# Mutating a nanobody against an ABM domain-containing protein

The target is an ABM domain-containing protein from Bacillaceae.

Target sequence: MVVEHAMLIIKKELVEEFIKTINEAFPILSSSEGYLSHKLLRNKENPTQFILVVNWRNLEDHLDGFVGSAKFKKWDSILSRFYDSYPNVLHYTEVTYWV

Starting nanobody, numbered sequentially along the chain: EVQLVESGGGVVQPGRSLRLSCAASGFKLRISVMHWVRQAPGKGLEWIGYINYGGHTNYNPSLKSLVTISRDDSTNTLYLQMNSLRAEDTAIYYCAKSPYLIQNSSNLDGLEYWGKGTLVTVSS

Structure prediction before any mutation:
């Protein structure tokens, strides 16, 4: 399992419309093979910033399977006008031995 | 292995246009953030712009009217179109790849793979 963190920095005047629009767009993301789950977090200190957290089966399902796909082109065409800056995306693996 | 190979440089007269190419191998441009950067003789690196994994471009404001970045996903090739070339555009031109999906245009230290560069000389 690989965890995507996408930093979403949204134009101040468009934040409420963005929230509605991304919620309507999530079926595009969730239809991608290897998608497991997601959550959208809003920064309390700077409410124009969000983190989209997506759990993927593996890294290739996100990059080749979604980002490289027609589904991503549709996702981007719906959402890109909201971005104050284009999302920086990093990937994480859970650290599971810490007892 | 990631490789980046620039081509299309040479000597051109002022006022002409030139298109540089960057052939990429070992990764897919369509899921990457790619940059063009130049270095004039005796000067530091100057960022030209990027094209991101959504196909969106962003340019150095001082160069925005003179350059266009594009890519061909079918040939995995990045392009830099330069118009109305001037003597000050004489430089070595590099293509470079960001790690993962990062668009930090102000942080050239973060670019993980660089080509060898191609020399453009604009003769006055």
């Amino acid at each position: 399992m690989v965890v995507e963190h996408a930093m979403l920095i949204i134009k101040k005047e468009l934040v409420e419309e963005f929230i509605k629009t991304i919620n309507e767009a999530f079926p595009i993301l969730s239809s991608s093979e290897g998608y497991l789950s997601h959550k959208l977090l809003r920064n309390k200190e700077n409410p124009t910033q969000f983190i989209l957290v997506v759990n993927w089966r593996n890294l290739e399902d996100h990059l080749d399977g979604f980002v490289g796909s027609a589904k991503f082109k549709k996702w981007d065409s719906i959402l890109s006008r909201f971005y104050d800056s284009y999302p920086n995306v990093l990937h994480y693996t859970e650290v599971t031995y810490w007892v | 292995e990631v490789q980046l190979v620039e081509s299309g440089g040479g000597v051109v007269q002022p006022g002409r246009s030139l298109r540089l190419s960057c052939a990429a191998s070992g990764f897919k441009l369509r899921i990457s953030v790619m940059h063009w950067v130049r270095q004039a003789p005796g000067k530091g690196l100057e960022w030209i712009g990027y094209i991101n994994y959504g196909g969106h471009t962003n340019y150095n404001p001082s160069l925005k009217s003179l350059v266009t970045i594009s890519r061909d996903d079918s040939t995995n090739t990045l392009y830099l179109q330069m118009n109305s070339l001037r003597a000050e555009d004489t430089a070595i031109y590099y293509c470079a790849k960001s790690p993962y999906l990062i668009q930090n245009s102000s942080n050239l230290d973060g670019l993980e793979y660089w080509g060898k560069g191609t020399l453009v000389t604009v003769s006055s």

All structures and binding outcomes here are computed predictions, not experimental measurements.

1. The starting design is the reference for R30->L, L101->F and I102->T. In CDR1, R30 lies against target G68 and hydrogen-bonds to its backbone. In CDR3, L101 touches target L63 and V89, pairing backbones with V89, while I102 rests on target L90. The mutant is a poorer predicted binder. It cannot be placed reliably on the target, so no contacts explain the result, although leucine at 30 could not supply arginine's side-chain hydrogen bond.

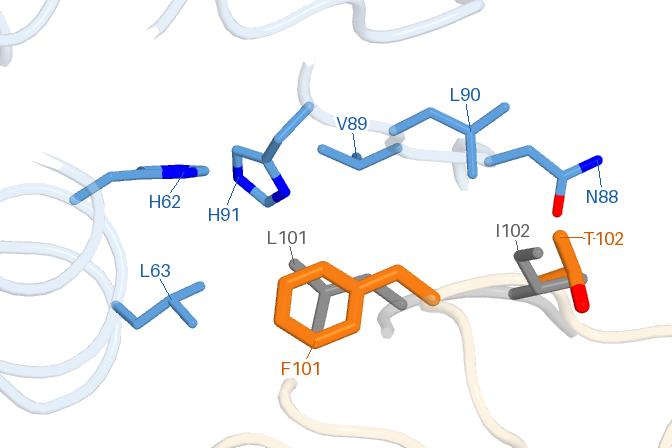
L101->F and I102->T near target L63, V89 and L90, with old side chains gray, new ones orange and target residues blue. In every panel, a dashed line is a polar contact in that particular model; the discussion ignores those that don't recur across predictions.

2. N52->G, Y53->F and G54->Q alter CDR2. N52 touches target Y86; Y53 sits against target V67, F72 and Y86 and hydrogen-bonds to the P87 backbone; G54 grazes target F72, D76 and Y86. The combination is predicted to be severely damaging. No dependable complex emerges. Loss of the tyrosine hydroxyl, crowding at 54 and a looser loop are all possible causes.

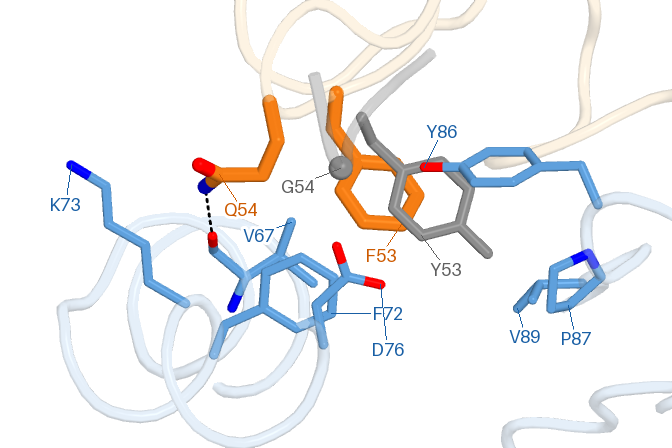
Y53->F and G54->Q beside target V67, F72, Y86 and P87.

3. R30->Y and H56->Y replace the arginine bonded to target G68 and a CDR2 histidine that hydrogen-bonds to target D76 and touches Y86. Predicted binding is far poorer. The mutant's position on the target is uncertain, but tyrosine differs from both residues in reach and geometry and may fit neither site.

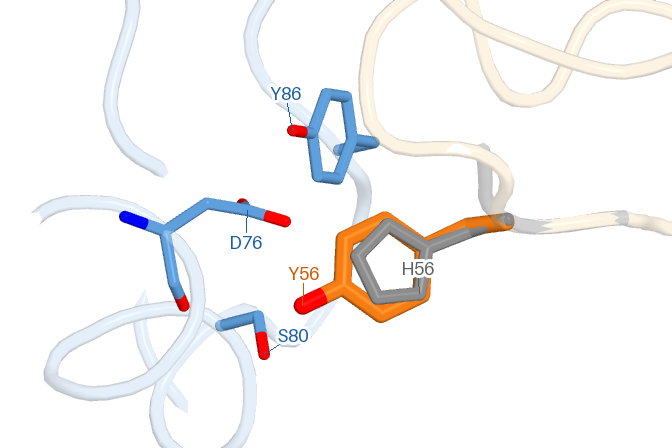
H56->Y, overlaid on the reference pose, near target D76, S80 and Y86.

4. G54->A adds a methyl group where glycine only skims target F72, D76 and Y86, and I102->L reshapes the side chain on target L90. The pair is predicted to be advantageous, and this mutant becomes the reference. A54 now nestles against target F72 and Y86, whereas L102 just brushes target N88, V89 and L90. Binder I31, Y100 and L101 gain contacts with target D64, L59 and H91, respectively. Binder N52 leaves target Y86, and the hydrogen bonds from H56 to target D76 and from L101 to target V89 disappear. The methyl may fill a small gap by the aromatic rings, but neither mutation is tested alone.

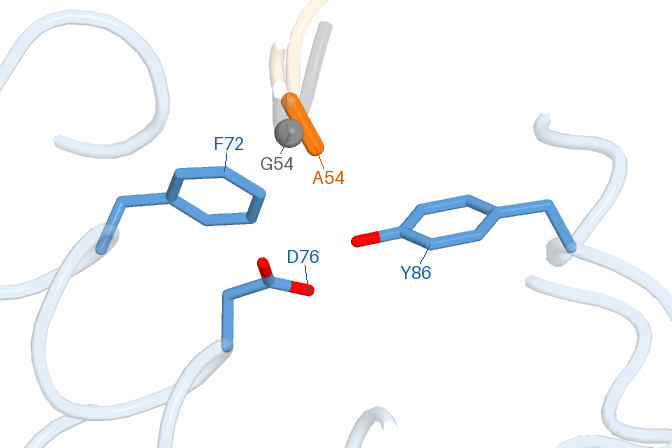
G54->A with target F72, D76 and Y86.

5. Y53->F, A54->V and L101->V are made together. In the reference, Y53 touches target V67 and F72 and bonds to the P87 backbone, A54 meets target F72 and Y86, and L101 contacts target L63, V89 and H91. The result is a much poorer predicted binder, with no trustworthy pose. Phenylalanine lacks the hydroxyl, and valine, which branches close to the backbone, may be too wide at 54 or too short at 101.

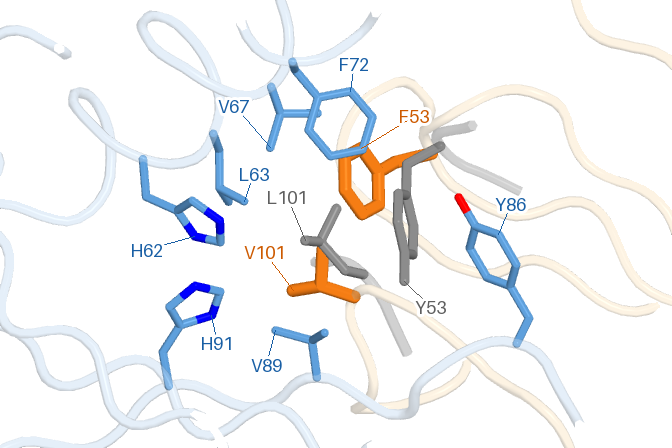
L101->V and Y53->F among target L63, V67, F72 and V89.

6. I31->T changes a CDR1 residue lying on target L63, D64 and V67. In CDR3, Y100->G removes a ring that touches target L59, and N107->D alters a residue with no stable target contact. This mutant is a better predicted binder and takes over as the reference. T31 keeps target L63 and V67, G100 grazes target V89 and L90, and D107 finds no steady partner. Binder L101 leaves target H91 but regains its backbone bond to V89, and L102 settles onto target N88 and L90. Glycine may let CDR3 lie more closely along the target strand, though the other mutations could also contribute.

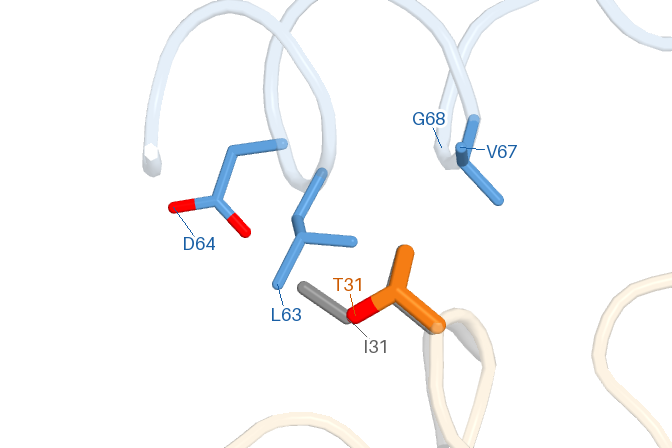
I31->T near target L63, D64 and V67.

7. P99->D replaces a CDR3 proline that lightly touches target L90, and L102->V shortens the side chain on target N88 and L90. The mutations are predicted to be damaging. Both new residues keep essentially the old contacts, which therefore do not explain the loss. Proline's rigidity or leucine's longer reach may matter.

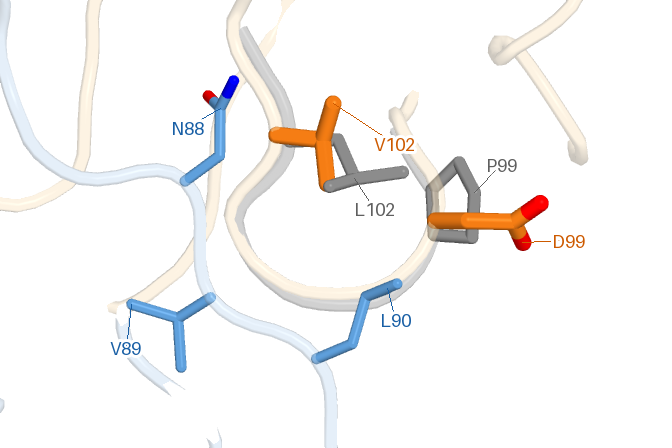
L102->V and P99->D along target N88, V89 and L90.

8. Y53->H, A54->R and L101->E put polar or charged groups at positions facing target V67, F72 and Y86 (from CDR2) and L63 and V89 (from CDR3). Predicted binding falls sharply, and no reliable arrangement is found. These surfaces are largely nonpolar, so burying a charge against them probably costs hydration with little in return.

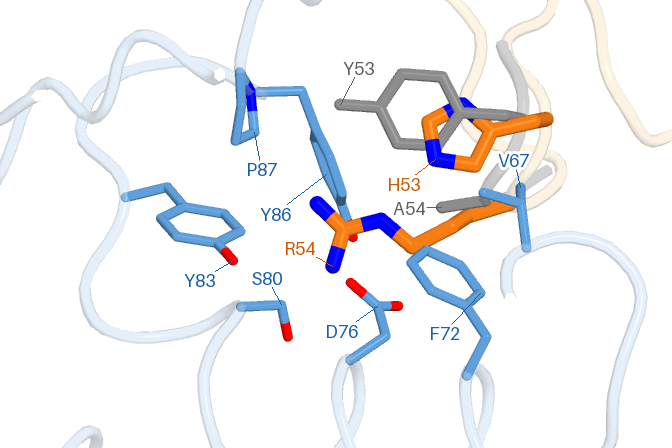
Y53->H and A54->R, overlaid on the reference pose, near target V67, F72 and Y86.

9. Y53->W enlarges the ring that contacts target V67, F72, Y86 and P87, while L101->H replaces the leucine on target L63 and V89. The mutant is a far poorer predicted binder. Its placement is unresolved. Tryptophan may not reproduce tyrosine's fit and hydrogen bond, and histidine may be too polar for the leucine's site.

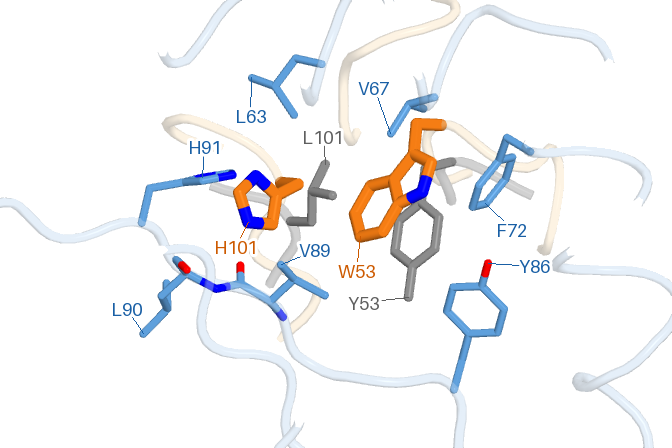
Y53->W and L101->H with target L63, V67, F72 and V89.

10. T31->H, Y53->K and H56->M span CDR1 and CDR2. T31 rests on target L63 and V67, Y53 on target V67, F72 and Y86, and H56 on target Y86. Together they are predicted to be strongly damaging. Without a credible pose the cause stays open, but a flexible, charged lysine seems an unlikely substitute for a ring on this nonpolar patch.

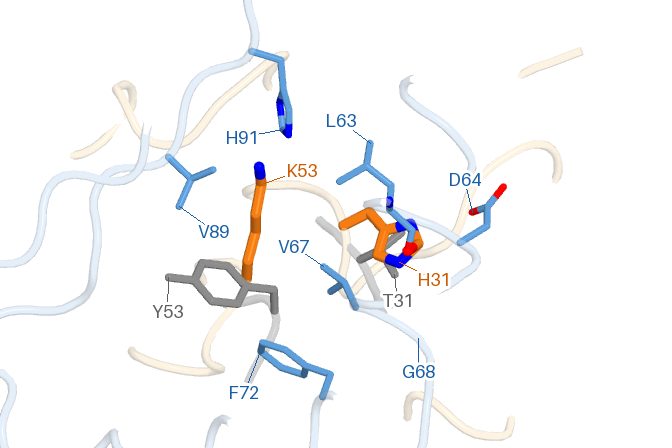
Y53->K and T31->H near target L63, V67 and F72.

11. A54->Y puts a ring in place of the methyl on target F72 and Y86, and L102->D puts an acid in place of the leucine on target N88 and L90. A much poorer predicted binder results. Y54 reaches target F72, D76, Y86 and P87, but its neighbor Y53 loses its packing with target V67 and Y86, and D102 only skims the target strand. The new ring appears to compete with Y53, showing how added contacts can come at a neighbor's expense. The aspartate may share the blame.

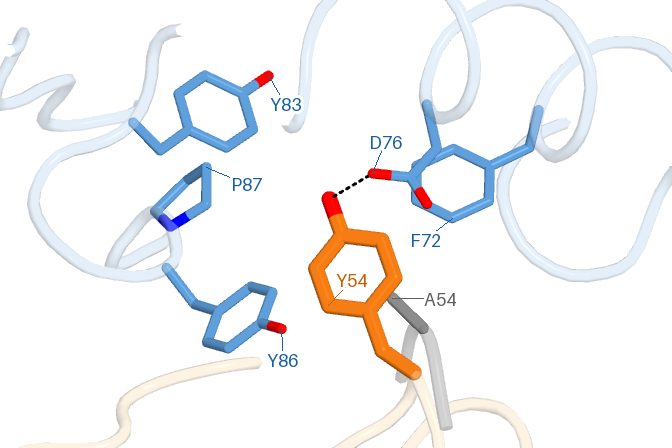
A54->Y beside target F72, D76, Y86 and P87.

12. Y53->F removes the hydroxyl from the tyrosine bonded to the backbone of target P87, and L102->K introduces a charge over target N88 and L90. The predicted damage is large. F53 still touches target V67 and F72 but loses Y86 and the hydrogen bond, while K102 makes only glancing contacts. The hydroxyl plausibly holds the ring in position, although its effect cannot be separated from that of the lysine.

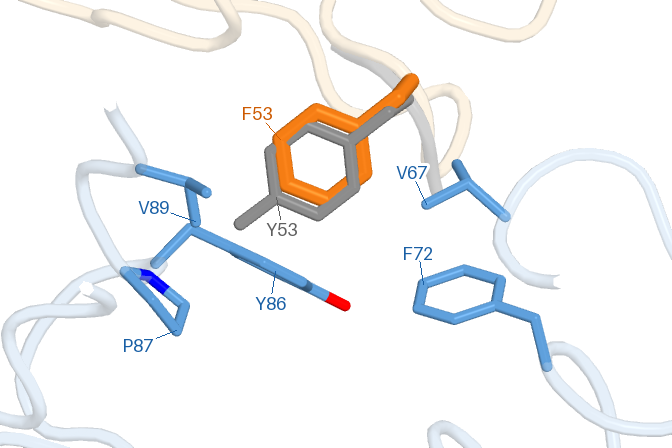
Y53->F with target V67, F72, Y86 and P87.

13. R30->E reverses the charge of the residue bonded to the backbone of target G68, and Y53->N removes the ring from target V67, F72 and Y86. This pair is predicted to be highly damaging and gives no well-defined complex. Glutamate cannot donate a hydrogen bond as arginine does, and asparagine is probably too small and polar to cover the tyrosine's patch.

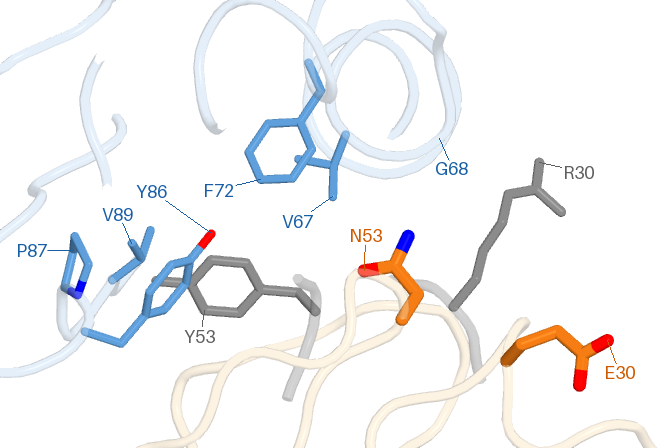
Y53->N and R30->E near target V67, G68, F72 and Y86.

14. L102->D and Q103->G change adjacent CDR3 residues. L102 lies on target N88 and L90. Q103 touches target Y86, hydrogen-bonds to the backbones of target Y86 and P87, and bonds to target N88 through both its side chain and its backbone. The mutant is a poorer predicted binder. D102 keeps target N88 but loses L90, and G103 retains only the bond from its backbone to target N88. Lost nonpolar packing and lost hydrogen bonds may both contribute.

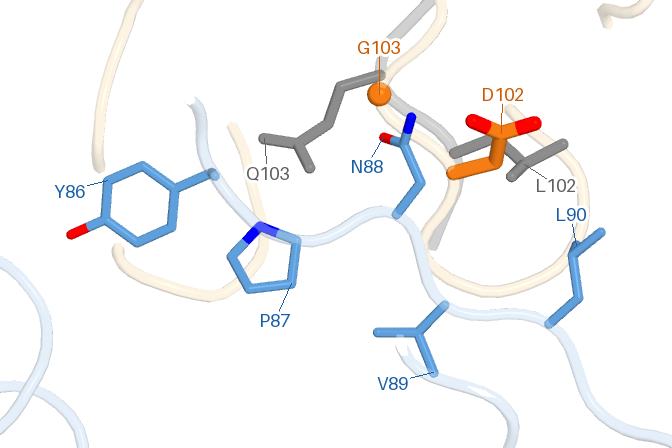
Q103->G and L102->D along target Y86, P87, N88 and L90.

15. Y53->E replaces the ring on target V67, F72 and Y86, and L101->Y replaces the leucine on target L63 and V89. Binding is predicted to be far poorer, and the nanobody cannot be positioned with confidence. A carboxylate probably suits the nonpolar patch badly, and tyrosine may be too bulky at 101.

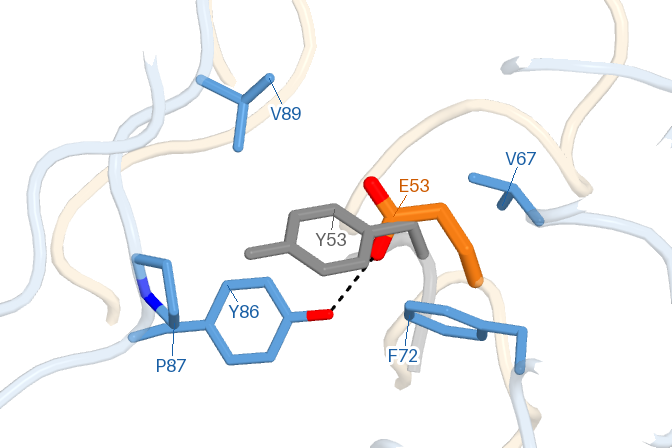
Y53->E among target V67, F72, Y86 and P87.

16. A54->G takes the methyl away from target F72 and Y86, while Q103->N shortens the amide side chain bonded to target Y86, P87 and N88. The mutations are predicted to be tolerated, with about equal binding, and the reference stays. N103 preserves the glutamine's contacts. G54 scarcely reaches the target rings, but binder N52 regains target Y86. Either amide apparently serves at 103, and the methyl at 54 seems dispensable here, though opposing effects could be cancelling.

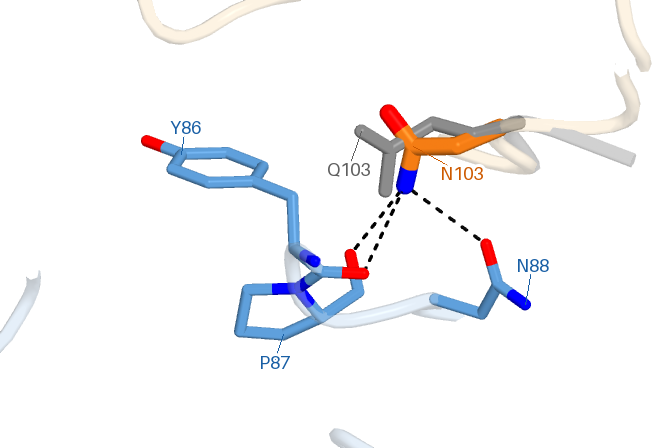
Q103->N beside target Y86, P87 and N88.

17. L101->T and L102->V put shorter, beta-branched residues where the leucines cover target L63 and V89, and N88 and L90, respectively. The change is predicted to be very damaging. T101 hydrogen-bonds to the backbone of target V89 but loses the leucine's packing, V102 makes only faint contact, and binder Q103 no longer rests against target Y86. Mutant 7 also carries L102->V and suffers less, which suggests that nonpolar bulk at 101 matters.

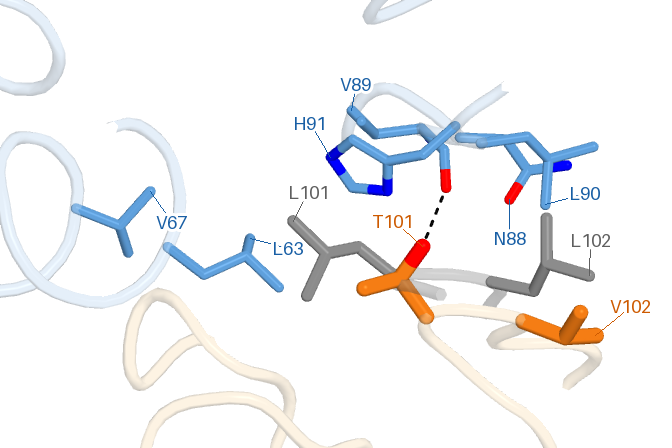
L101->T and L102->V with target L63, N88, V89 and L90.

18. Q103->N again shortens the side chain bonded to target Y86, P87 and N88, now alongside N104->I at a CDR3 position that brushes target N88. This mutant is a better predicted binder and becomes the reference. N103 keeps the hydrogen bonds but not the packing against target Y86, and I104 has no lasting target contact. The contacts do not account for the gain. Comparison with mutant 16 suggests a role for I104, perhaps through loop shape, but those mutants also differ at 54.

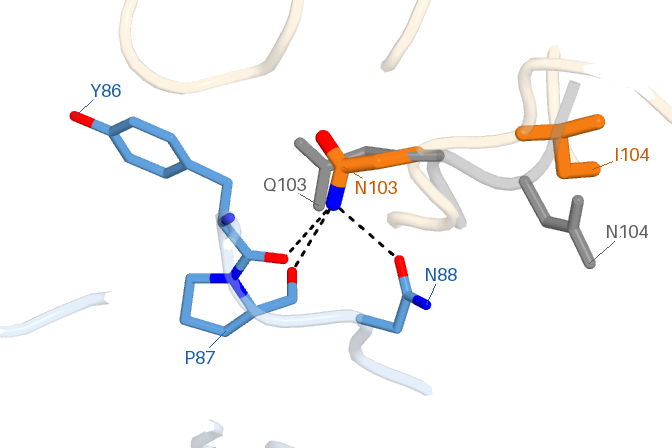
Q103->N and N104->I near target Y86, P87 and N88.

Mutant 18 is the best design overall and a far better predicted binder than the start, with a confidently modelled interface. It carries I31->T, G54->A, Y100->G, I102->L, Q103->N, N104->I and N107->D.

Final sequence: EVQLVESGGGVVQPGRSLRLSCAASGFKLRTSVMHWVRQAPGKGLEWIGYINYAGHTNYNPSLKSLVTISRDDSTNTLYLQMNSLRAEDTAIYYCAKSPGLLNISSDLDGLEYWGKGTLVTVSS

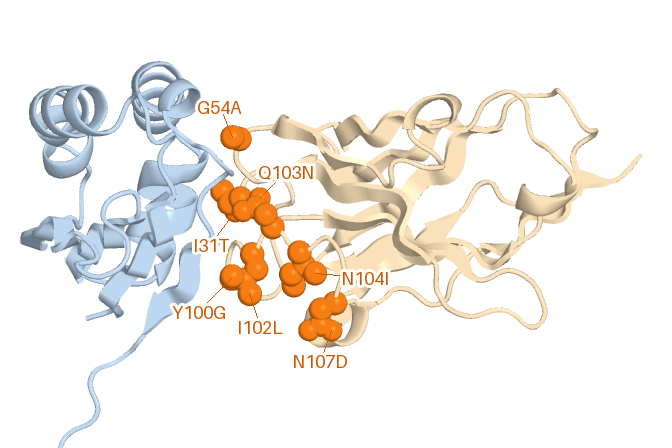
The whole final complex, with the target pale blue, the binder pale orange and side chains that differ from the start as orange spheres.

The predictions favor a binder that covers the target's nonpolar patch at L63, V67, F72 and Y86 while hydrogen-bonding along target residues 86 to 89. In CDR2 they favor tyrosine at 53, whose ring covers the patch and whose hydroxyl reaches the backbone of target P87, beside a small alanine or glycine at 54. In CDR3 they favor leucine at 101 against target L63 and V89, leucine at 102 over target N88 and L90, and an amide side chain at 103. Glycine at 100 may help this segment lie along the target strand. Around this core, the best design keeps K28 in a salt bridge with target D64, R30 bonded to target G68, T31 on target L63 and V67, and H56 on target Y86.

The predictions disfavor replacing binder Y53 or L101, even with similar residues, placing anything larger than alanine at 54, putting a charge at 102, or removing the side chain at 103. Mutants that replace binder R30 or H56 also fare worse. Because every mutant combines mutations, these preferences are inferred from the overall pattern rather than from isolated substitutions.